The target is the bacterial twitching motility protein PilT.

Target sequence: MSGLTYDTGALIAAEANDRLLWSLHSAALTHGIVPTVPAGVLGEVWRGGPQHNLSRALKGCRIEPLVESRARAIGVLAASSGLDDTVDLAVTEGALRRGDAVVTSNRSDIELAAGGQRIVIHDV

Starting nanobody, numbered sequentially along the chain: EVQLQASGGGLVQAGGSLRLSCAASRSTLKNLLFGWYRQAPGKQRELVASIFNGRSTYYPDSVKGRFAISRDNAENTVYLQMNSLKPEDTAVYYCNTLASKGRQFWGQGTQVTVSS

Computed backbone of the complex, before any changes:
């Protein structure tokens, strides 16, 4: 089982107690996989709580901060893909670098950000 | 960007039923989570039903078994079937959506009045 990167739709699914998301998340934890959440994705969904299911999911995740080196890599991907959505680019850049599958509710945005690069997607 | 229009409210006798609908008129963002909320005078707005991506539903105990949410993905419309209505269900009912970028949109409310 590959590593996983979660986008905003995945975290919305987590808070909504969606069975597809929680099956995948539980399987990842059982295989010793720690899914990555880019910090910008967290910023799109966190509203100060209580968000009980989201909080529970995040305990099993690693939050990847947007440090300068990541921002520069995201910018390079923006130039090659033609996109400017920093959060989608952060999800895509990180997944490509780590060899992760992306868990998303918006496959087309991730594929566009990948700019023709092969990327595995789990739809939720 | 997303316009939500809630309708179907009205006056009904206790034990009766109503079906509310909520149509999203713009679709530039993918709407992931639809919710129905209600607010009675002097009370805070409370969630009464939600549906994620047409499949994962939630109901609080106060309405579980009486209310049913459903979604028509083709028309981007959400419904709330309210059965066995009680006077305490009297409220303004609102729909909202949480879209793929974490953006939340609210509709105009529709009044539901349940007479004893």
């Amino acid at each position: 089982m590959s590593g996983l990167t979660y986008d905003t739709g995945a975290l919305i699914a987590a808070e909504a107690n969606d069975r597809l998301l929680w099956s995948l998340h539980s399987a990842a934890l059982t295989h010793g996989i720690v899914p990555t959440v880019p910090a910008g994705v967290l910023g799109e969904v966190w509203r100060g709580g209580p968000q009980h299911n989201l909080s529970r999911a995040l305990k099993g995740c690693r939050i990847e901060p947007l440090v300068e080196s990541r921002a520069r890599a995201i910018g390079v991907l923006a130039a090659s893909s033609g996109l400017d959505d920093t959060v989608d680019l952060a999800v895509t850049e990180g997944a490509l670098r780590r060899g992760d599958a992306v868990v998303t509710s918006n496959r087309s945005d991730i594929e566009l950000a990948a700019g023709g690069q092969r990327i595995v997607i789990h739809d939720v | 960007e997303v316009q939500l229009q809630a309708s179907g409210g009205g006056l009904v006798q206790a034990g009766g039923s109503l079906r509310l609908s909520c149509a999203a008129s713009r679709s530039t963002l993918k709407n992931l989570l639809f919710g129905w909320y209600r607010q009675a005078p002097g009370k805070q707005r409370e969630l009464v039903a939600s549906i994620f991506n047409g499949r994962s539903t939630y109901y609080p105990d106060s309405v579980k078994g009486r209310f049913a949410i459903s979604r028509d993905n083709a028309e981007n419309t959400v419904y709330l079937q309210m059965n066995s209505l009680k006077p305490e269900d009297t409220a303004v009912y609102y729909c909202n959506t949480l879209a793929s970028k974490g953006r939340q949109f609210w509709g105009q409310g529709t009044q539901v009045t349940v007479s004893s």

All structures and binding outcomes here are predictions from modelling, and none has been measured.

## Design 1

With isoleucine in place of the binder's Leu32 (CDR1) and tyrosine in place of Phe52 (CDR2), predicted binding is far lower than for the starting nanobody, the current lead. Leu32 rests on target Ile12 and Ser105, while Phe52 covers target Ile12, Ala13, Ala16 and Asp18. A hydroxyl may fit poorly on that largely nonpolar patch, but the variant has no reliable pose to show it.

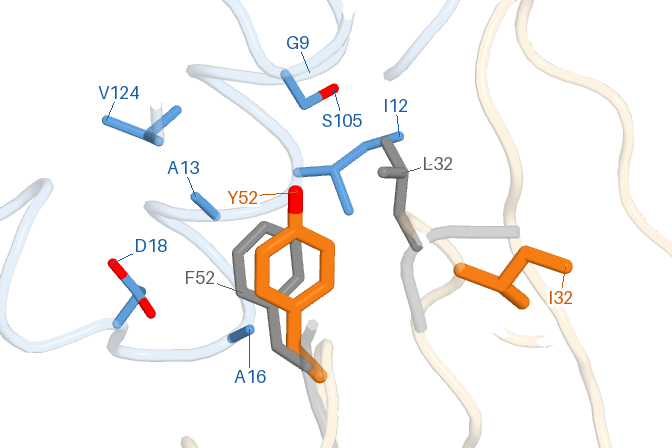
Tyrosine in place of Phe52 and isoleucine in place of Leu32 near target Ile12, Ala16 and Ser105, with old side chains gray, new ones orange and target residues blue. Each close-up shows one of several predicted models, with close polar atoms joined by dashes; the text counts only contacts that most of the models share.

## Design 2

With histidine in place of Asn53 and lysine in place of Ser56, both in CDR2, interaction is expected to be strongly disfavoured relative to the lead. Asn53 hydrogen-bonds to the backbone of target Val124, and Ser56 to target Asp18. Larger side chains may disrupt these bonds, though the model cannot place the variant confidently.

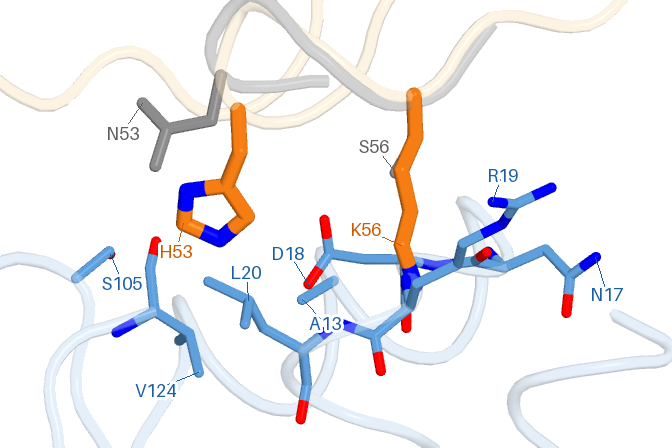
Lysine in place of Ser56 and histidine in place of Asn53, overlaid on the earlier pose near target Asp18 and Val124.

## Design 3

Serine in place of Phe52, aspartate in place of Ser100 and leucine in place of Lys101 give, by the model's reckoning, a much weaker binder than the lead. Ser100 only grazes the target, but its CDR3 neighbour Lys101 forms salt bridges with target Glu44, Asp85 and Asp88. No dependable pose emerges. Losing the ring and turning the charge negative beside an acidic cluster could both contribute.

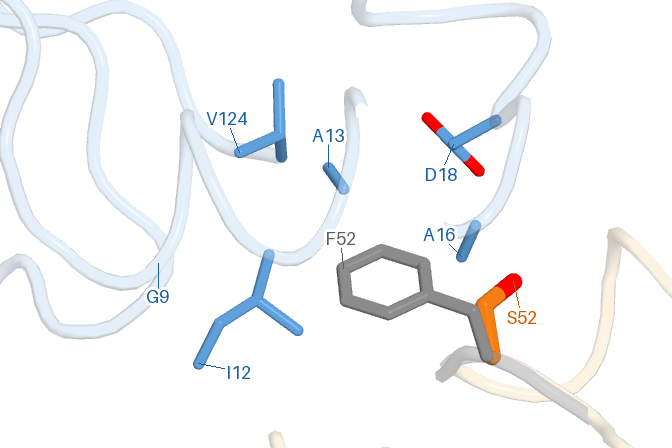
Serine in place of Phe52, overlaid on the earlier pose near target Ile12, Ala13 and Ala16.

## Design 4

For arginine in place of Phe52, methionine in place of Arg55 and tyrosine in place of Leu98, predicted affinity falls far below the lead's. Arg55 in CDR2 pairs with target Asp18, lies against Leu20 and bonds to the Val124 backbone, while Leu98 in CDR3 touches target Ile12. The new pose is uncertain, but methionine cannot keep the salt bridge, and arginine brings charge to a mostly nonpolar patch.

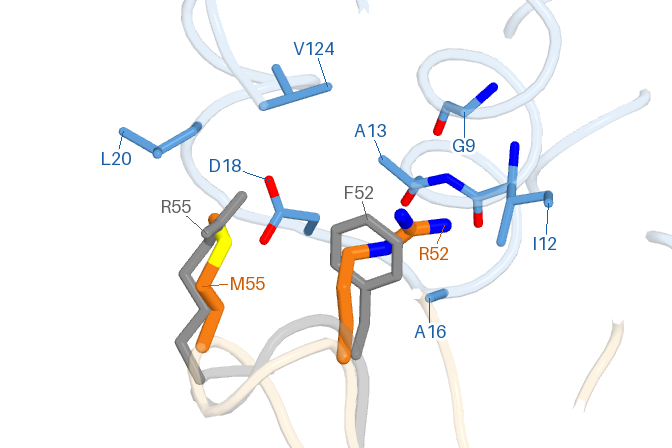
Arginine in place of Phe52 and methionine in place of Arg55, overlaid on the earlier pose near target Ile12, Asp18 and Leu20.

## Design 5

With leucine in place of Lys30, serine in place of Asn53 and lysine in place of Ala99, modelled binding is far lower than the lead's. Lys30 in CDR1 and Asn53 bond to the target backbone at Ser105 and Val124 respectively, and Ala99 brushes target Ile12. Leucine's side chain cannot hydrogen-bond and serine may not reach, although no trustworthy pose confirms either loss.

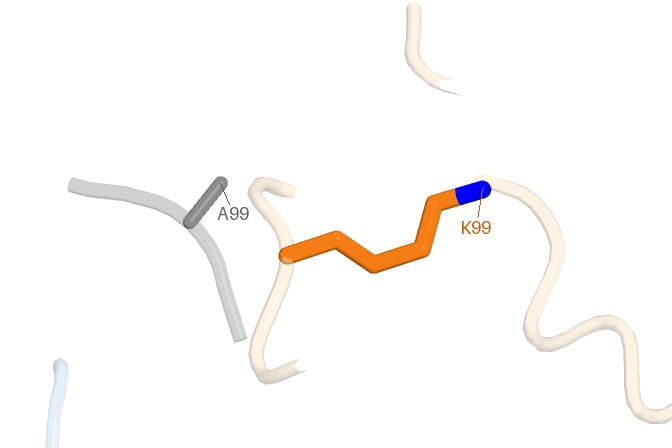
Lysine in place of Ala99, overlaid on the earlier pose, with no target residue near enough to draw.

## Design 6

Under tyrosine in place of Leu32 and asparagine in place of Ser56, interaction is predicted to be heavily disfavoured against the lead. Tyrosine may be too bulky where Leu32 meets target Ile12 and Ser105, whereas asparagine keeps a polar group for the site by target Asp18. Without a settled pose, their effects cannot be separated.

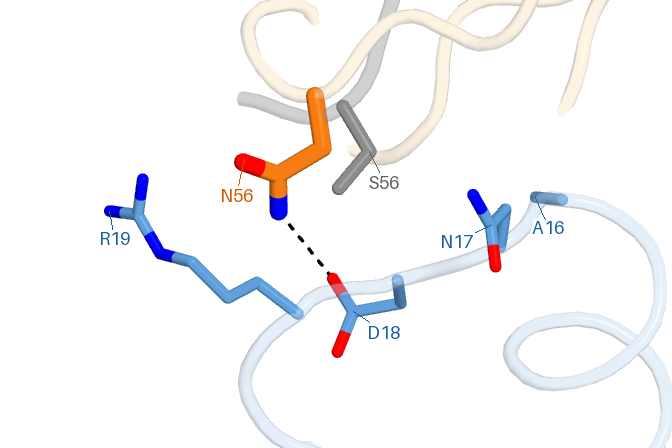
Asparagine in place of Ser56 near target Asn17, Asp18 and Arg19.

## Design 7

The model rates methionine in place of Leu33, lysine in place of Arg55 and glutamine in place of Gly102 as a far weaker binder than the lead. Leu33 lightly touches target Ile12 and Ala16, and the Gly102 backbone bonds to target Arg47. Lysine offers target Asp18 fewer hydrogen-bond donors than arginine, and replacing glycine may restrict CDR3. These remain guesses, since the variant docks unreliably.

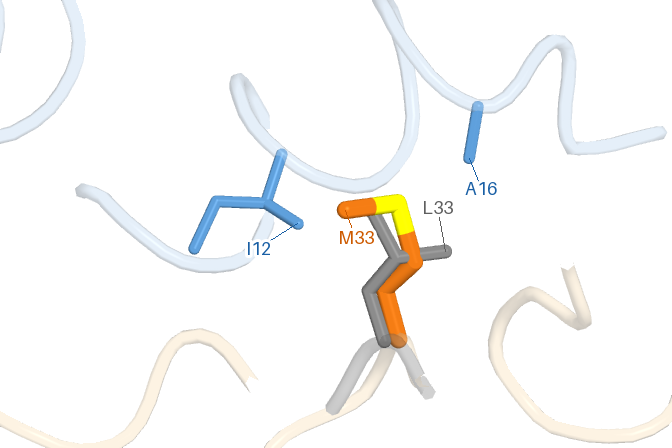
Methionine in place of Leu33, overlaid on the earlier pose near target Ile12 and Ala16.

## Design 8

For leucine in place of Asn31 and arginine in place of Leu98, predicted affinity is higher than the lead's. Position 31 in CDR1 makes no lasting contact either way. Arg98 keeps leucine's contact with target Ile12, adds packing on Val45 and bonds to the backbone of Glu44 and Val45. Its long stem and polar tip plausibly outweigh the like charge of nearby target Arg47 and the loss of the binder's Gly102 bond to that residue. Neither mutation is tested alone, and both carry forward in the new lead.

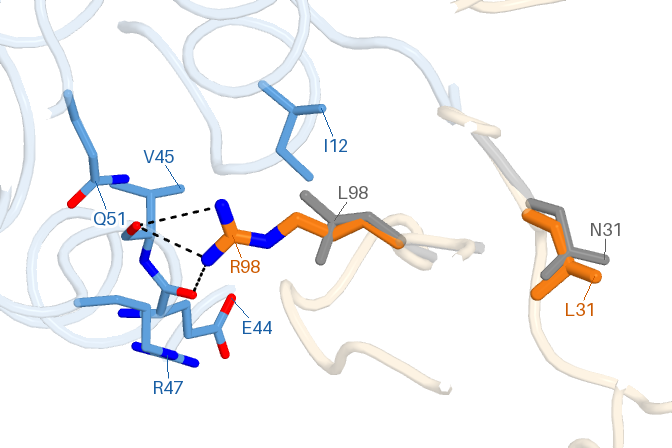
Arginine in place of Leu98 and leucine in place of Asn31, with target Ile12, Glu44, Val45 and Arg47.

## Design 9

With isoleucine in place of Leu32, tyrosine in place of Phe34 and aspartate in place of Tyr58, computed binding is higher than the current lead's. In that lead, Leu32 packs only against target Ser105, and Ile32 reaches Ile12 as well. Asp58 in CDR2 settles against target Asn17, where tyrosine had no stable contact, and position 34 stays out of steady contact. All three mutations join the lead. Ile32 also appears in Design 1, so that loss probably reflects Tyr52 or the different background.

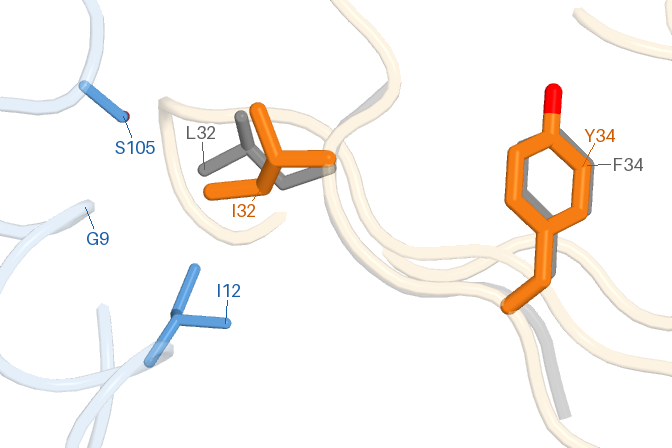
Isoleucine in place of Leu32 and tyrosine in place of Phe34, with target Gly9, Ile12 and Ser105.

## Design 10

With leucine in place of Ile32 and tyrosine in place of Asp58, interaction is expected to be disfavoured relative to the lead. These reversions give up the contacts with target Ile12 and Asn17 respectively, and the lead's bond from Ser56 to the backbone of target Arg19 also goes. Tyr34 remains, so it seems insufficient to explain the previous gain.

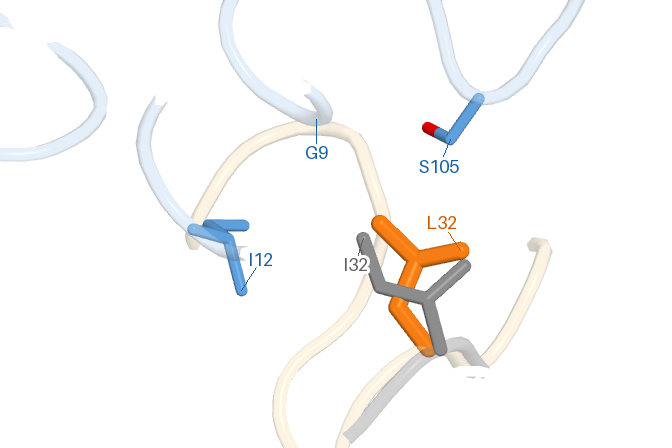
Leucine in place of Ile32 near target Gly9, Ile12 and Ser105.

## Design 11

By the model's reckoning, glycine in place of Ser50 and glutamate in place of Asp58 make a weaker binder than the lead. Glycine drops a faint CDR2 contact with target Ala16. Glutamate keeps the charge but only skims target Asn17 and its surroundings, suggesting that length matters here. The binder's Arg98 also loses its bond to the target's Glu44 backbone.

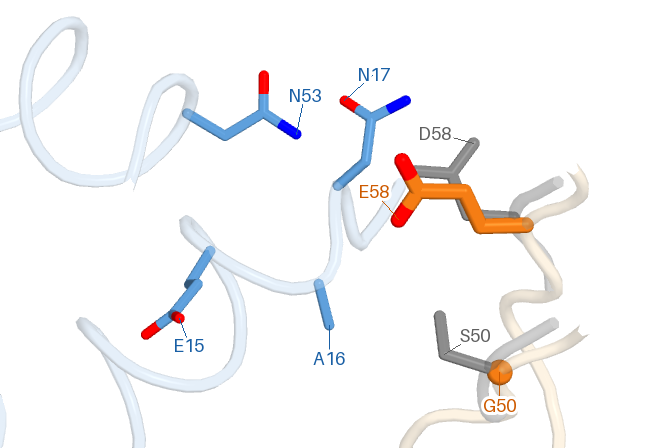
Glutamate in place of Asp58 and glycine in place of Ser50 near target Glu15, Ala16 and Asn17.

## Design 12

For asparagine in place of Ser56 and alanine in place of Ser100, predicted affinity is similar to that of the lead, which is retained. Asn56 trades the hydrogen bond with target Asp18 for one to the Asn17 backbone, keeping the Arg19 bond and the Asp18 packing. Position 100 stays peripheral, and the binder's Arg55 slips off target Leu20. This tolerance makes Tyr32 the likelier problem in Design 6, though the backgrounds differ.

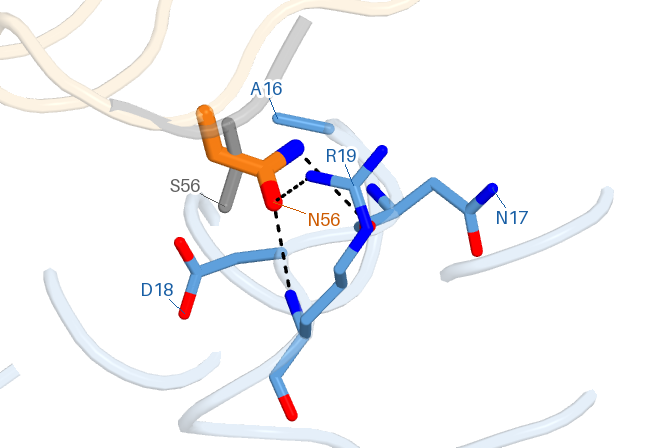
Asparagine in place of Ser56 beside target Ala16, Asn17, Asp18 and Arg19.

## Design 13

With lysine in place of both Arg55 and Arg98, modelled binding is lower than the lead's. Lys55 holds none of arginine's contacts with target Asp18, Leu20 and Val124. Lys98 leaves target Ile12, Glu44 and Val45 and merely grazes Glu15, while the binder's Ser56 loses its bond to target Arg19. Charge is unchanged, so arginine's reach and multiple hydrogen-bond donors probably matter at one or both sites.

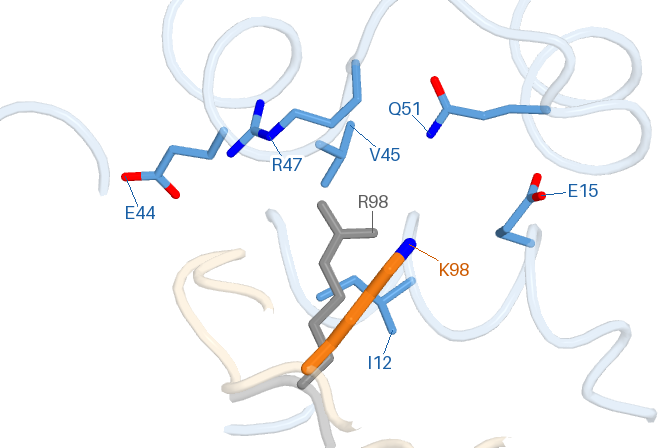
Lysine in place of Arg98, with target Ile12, Glu15, Glu44 and Val45.

## Design 14

Under tyrosine in place of Asp58 and leucine in place of Arg98, interaction is predicted to be strongly disfavoured against the lead. Tyr58 abandons target Asn17, and Leu98 keeps only target Ile12, with no polar tip for the Glu44 and Val45 backbone. Binder Leu33 also loses its packing on target Ala16, and Ser56 its bond to target Arg19. Design 10 shares Tyr58 and falls less, which supports a role for Arg98.

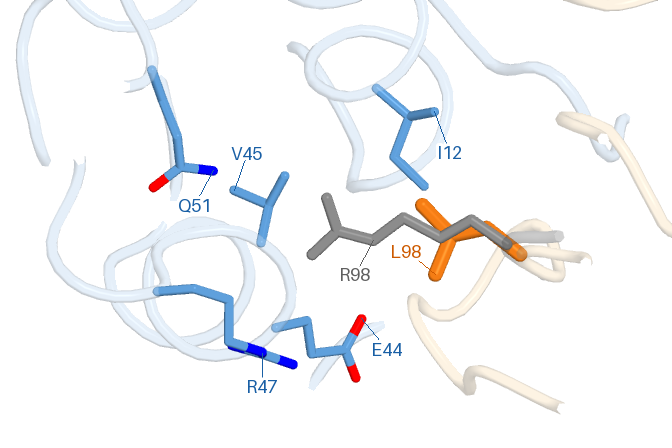
Leucine in place of Arg98 near target Ile12, Glu44, Val45 and Arg47.

## Design 15

Aspartate in place of Ser50 and valine in place of Phe52 yield a binder that the model rates weaker than the lead. Asp50 only brushes target Ala16, as serine does. Valine keeps just target Ala13 from the ring's broad footprint, and binder Ser56 loses its hold on target Asp18 and Arg19. Binder Ile32, Asn53 and Gly102 gain contacts with target Gly9, Val124 and Arg47 respectively, apparently too little to compensate.

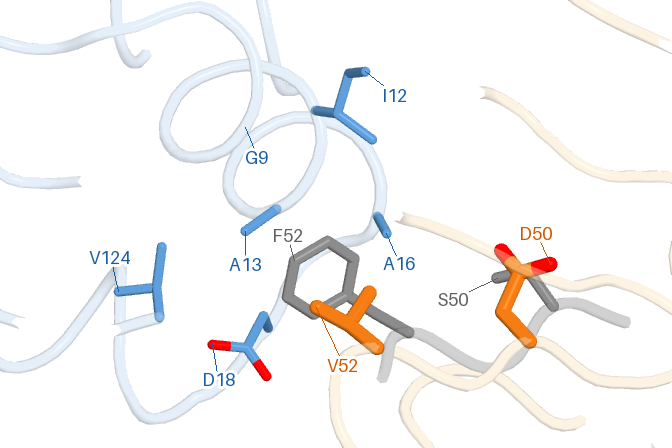
Valine in place of Phe52 and aspartate in place of Ser50 near target Ile12, Ala13, Ala16 and Asp18.

## Design 16

For glycine in place of Ser56 and serine in place of Ala99, computed affinity is about level with the lead, which stays. Ser99 skims target Ile12 as alanine does. Gly56 gives up the bonds to target Asp18 and Arg19, so the contacts do not explain the even result. Those bonds may simply contribute little.

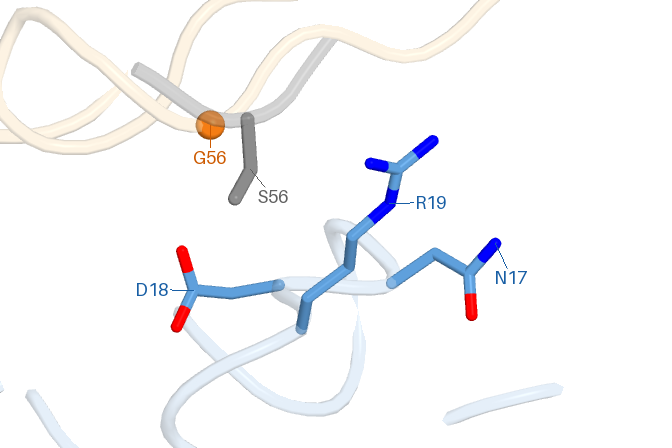
Glycine in place of Ser56 near target Asn17, Asp18 and Arg19.

## Design 17

With alanine in place of Ser56, glutamate in place of Asp58 and tyrosine in place of Ser100, predicted binding is far lower than the lead's. Ala56 still touches target Asp18 but loses serine's hydrogen bonds. Glu58 bonds to target Asn17, and Tyr100 to target Asn106 and Asp109. However, binder Leu33 comes off target Ala16, and Arg98 loses its bond to target Glu44, as in the other Glu58 design. New contacts at the edge may displace better ones, though this hardly explains so large a drop.

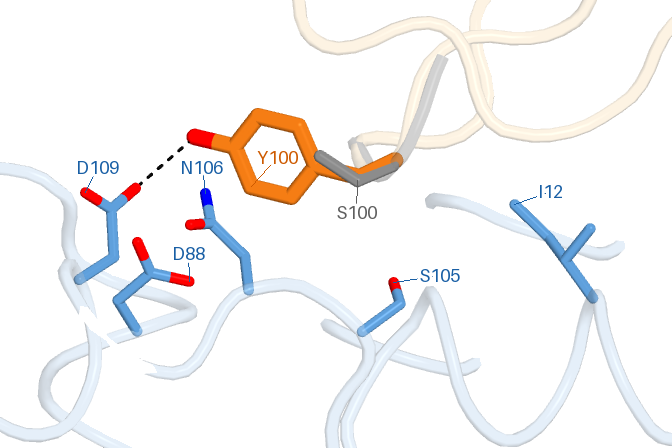
Tyrosine in place of Ser100 near target Ser105, Asn106 and Asp109.

## Overall lead

Design 9 is the best overall, with a confidently modelled interface and far better predicted binding than the start. It carries Leu31, Ile32, Tyr34, Asp58 and Arg98.

Final sequence: EVQLQASGGGLVQAGGSLRLSCAASRSTLKLILYGWYRQAPGKQRELVASIFNGRSTDYPDSVKGRFAISRDNAENTVYLQMNSLKPEDTAVYYCNTRASKGRQFWGQGTQVTVSS

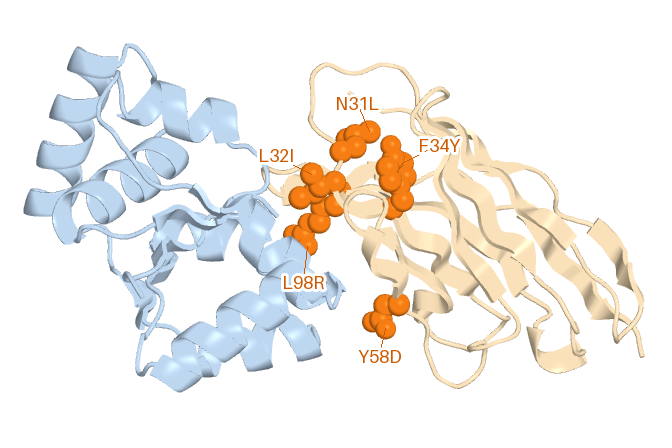
The final complex, with the target pale blue, the binder pale orange and side chains that differ from the start as orange spheres.

## What PilT asks of a binder

The predictions favour nonpolar cover over the target's helical patch at Ile12, Ala13 and Ala16, supplied by the binder's Phe52, Ile32 and Leu33. Around it they favour Arg98 for the backbone of target Glu44 and Val45, Arg55 for target Asp18, and Lys101 for the acidic cluster of Glu44, Asp85 and Asp88. A short aspartate at binder position 58 suits target Asn17, while the binder's Lys30 and Asn53 supply bonds to the target backbone.

The modelled results argue against replacing Phe52, swapping lysine for the two arginines, or putting glutamate or tyrosine at 58. Binder positions 56, 99 and 100 appear to accept modest changes, although the designs with lysine at 56 or 99, or aspartate or tyrosine at 100, fare badly. Every design changes several residues, so each single-position preference is an inference.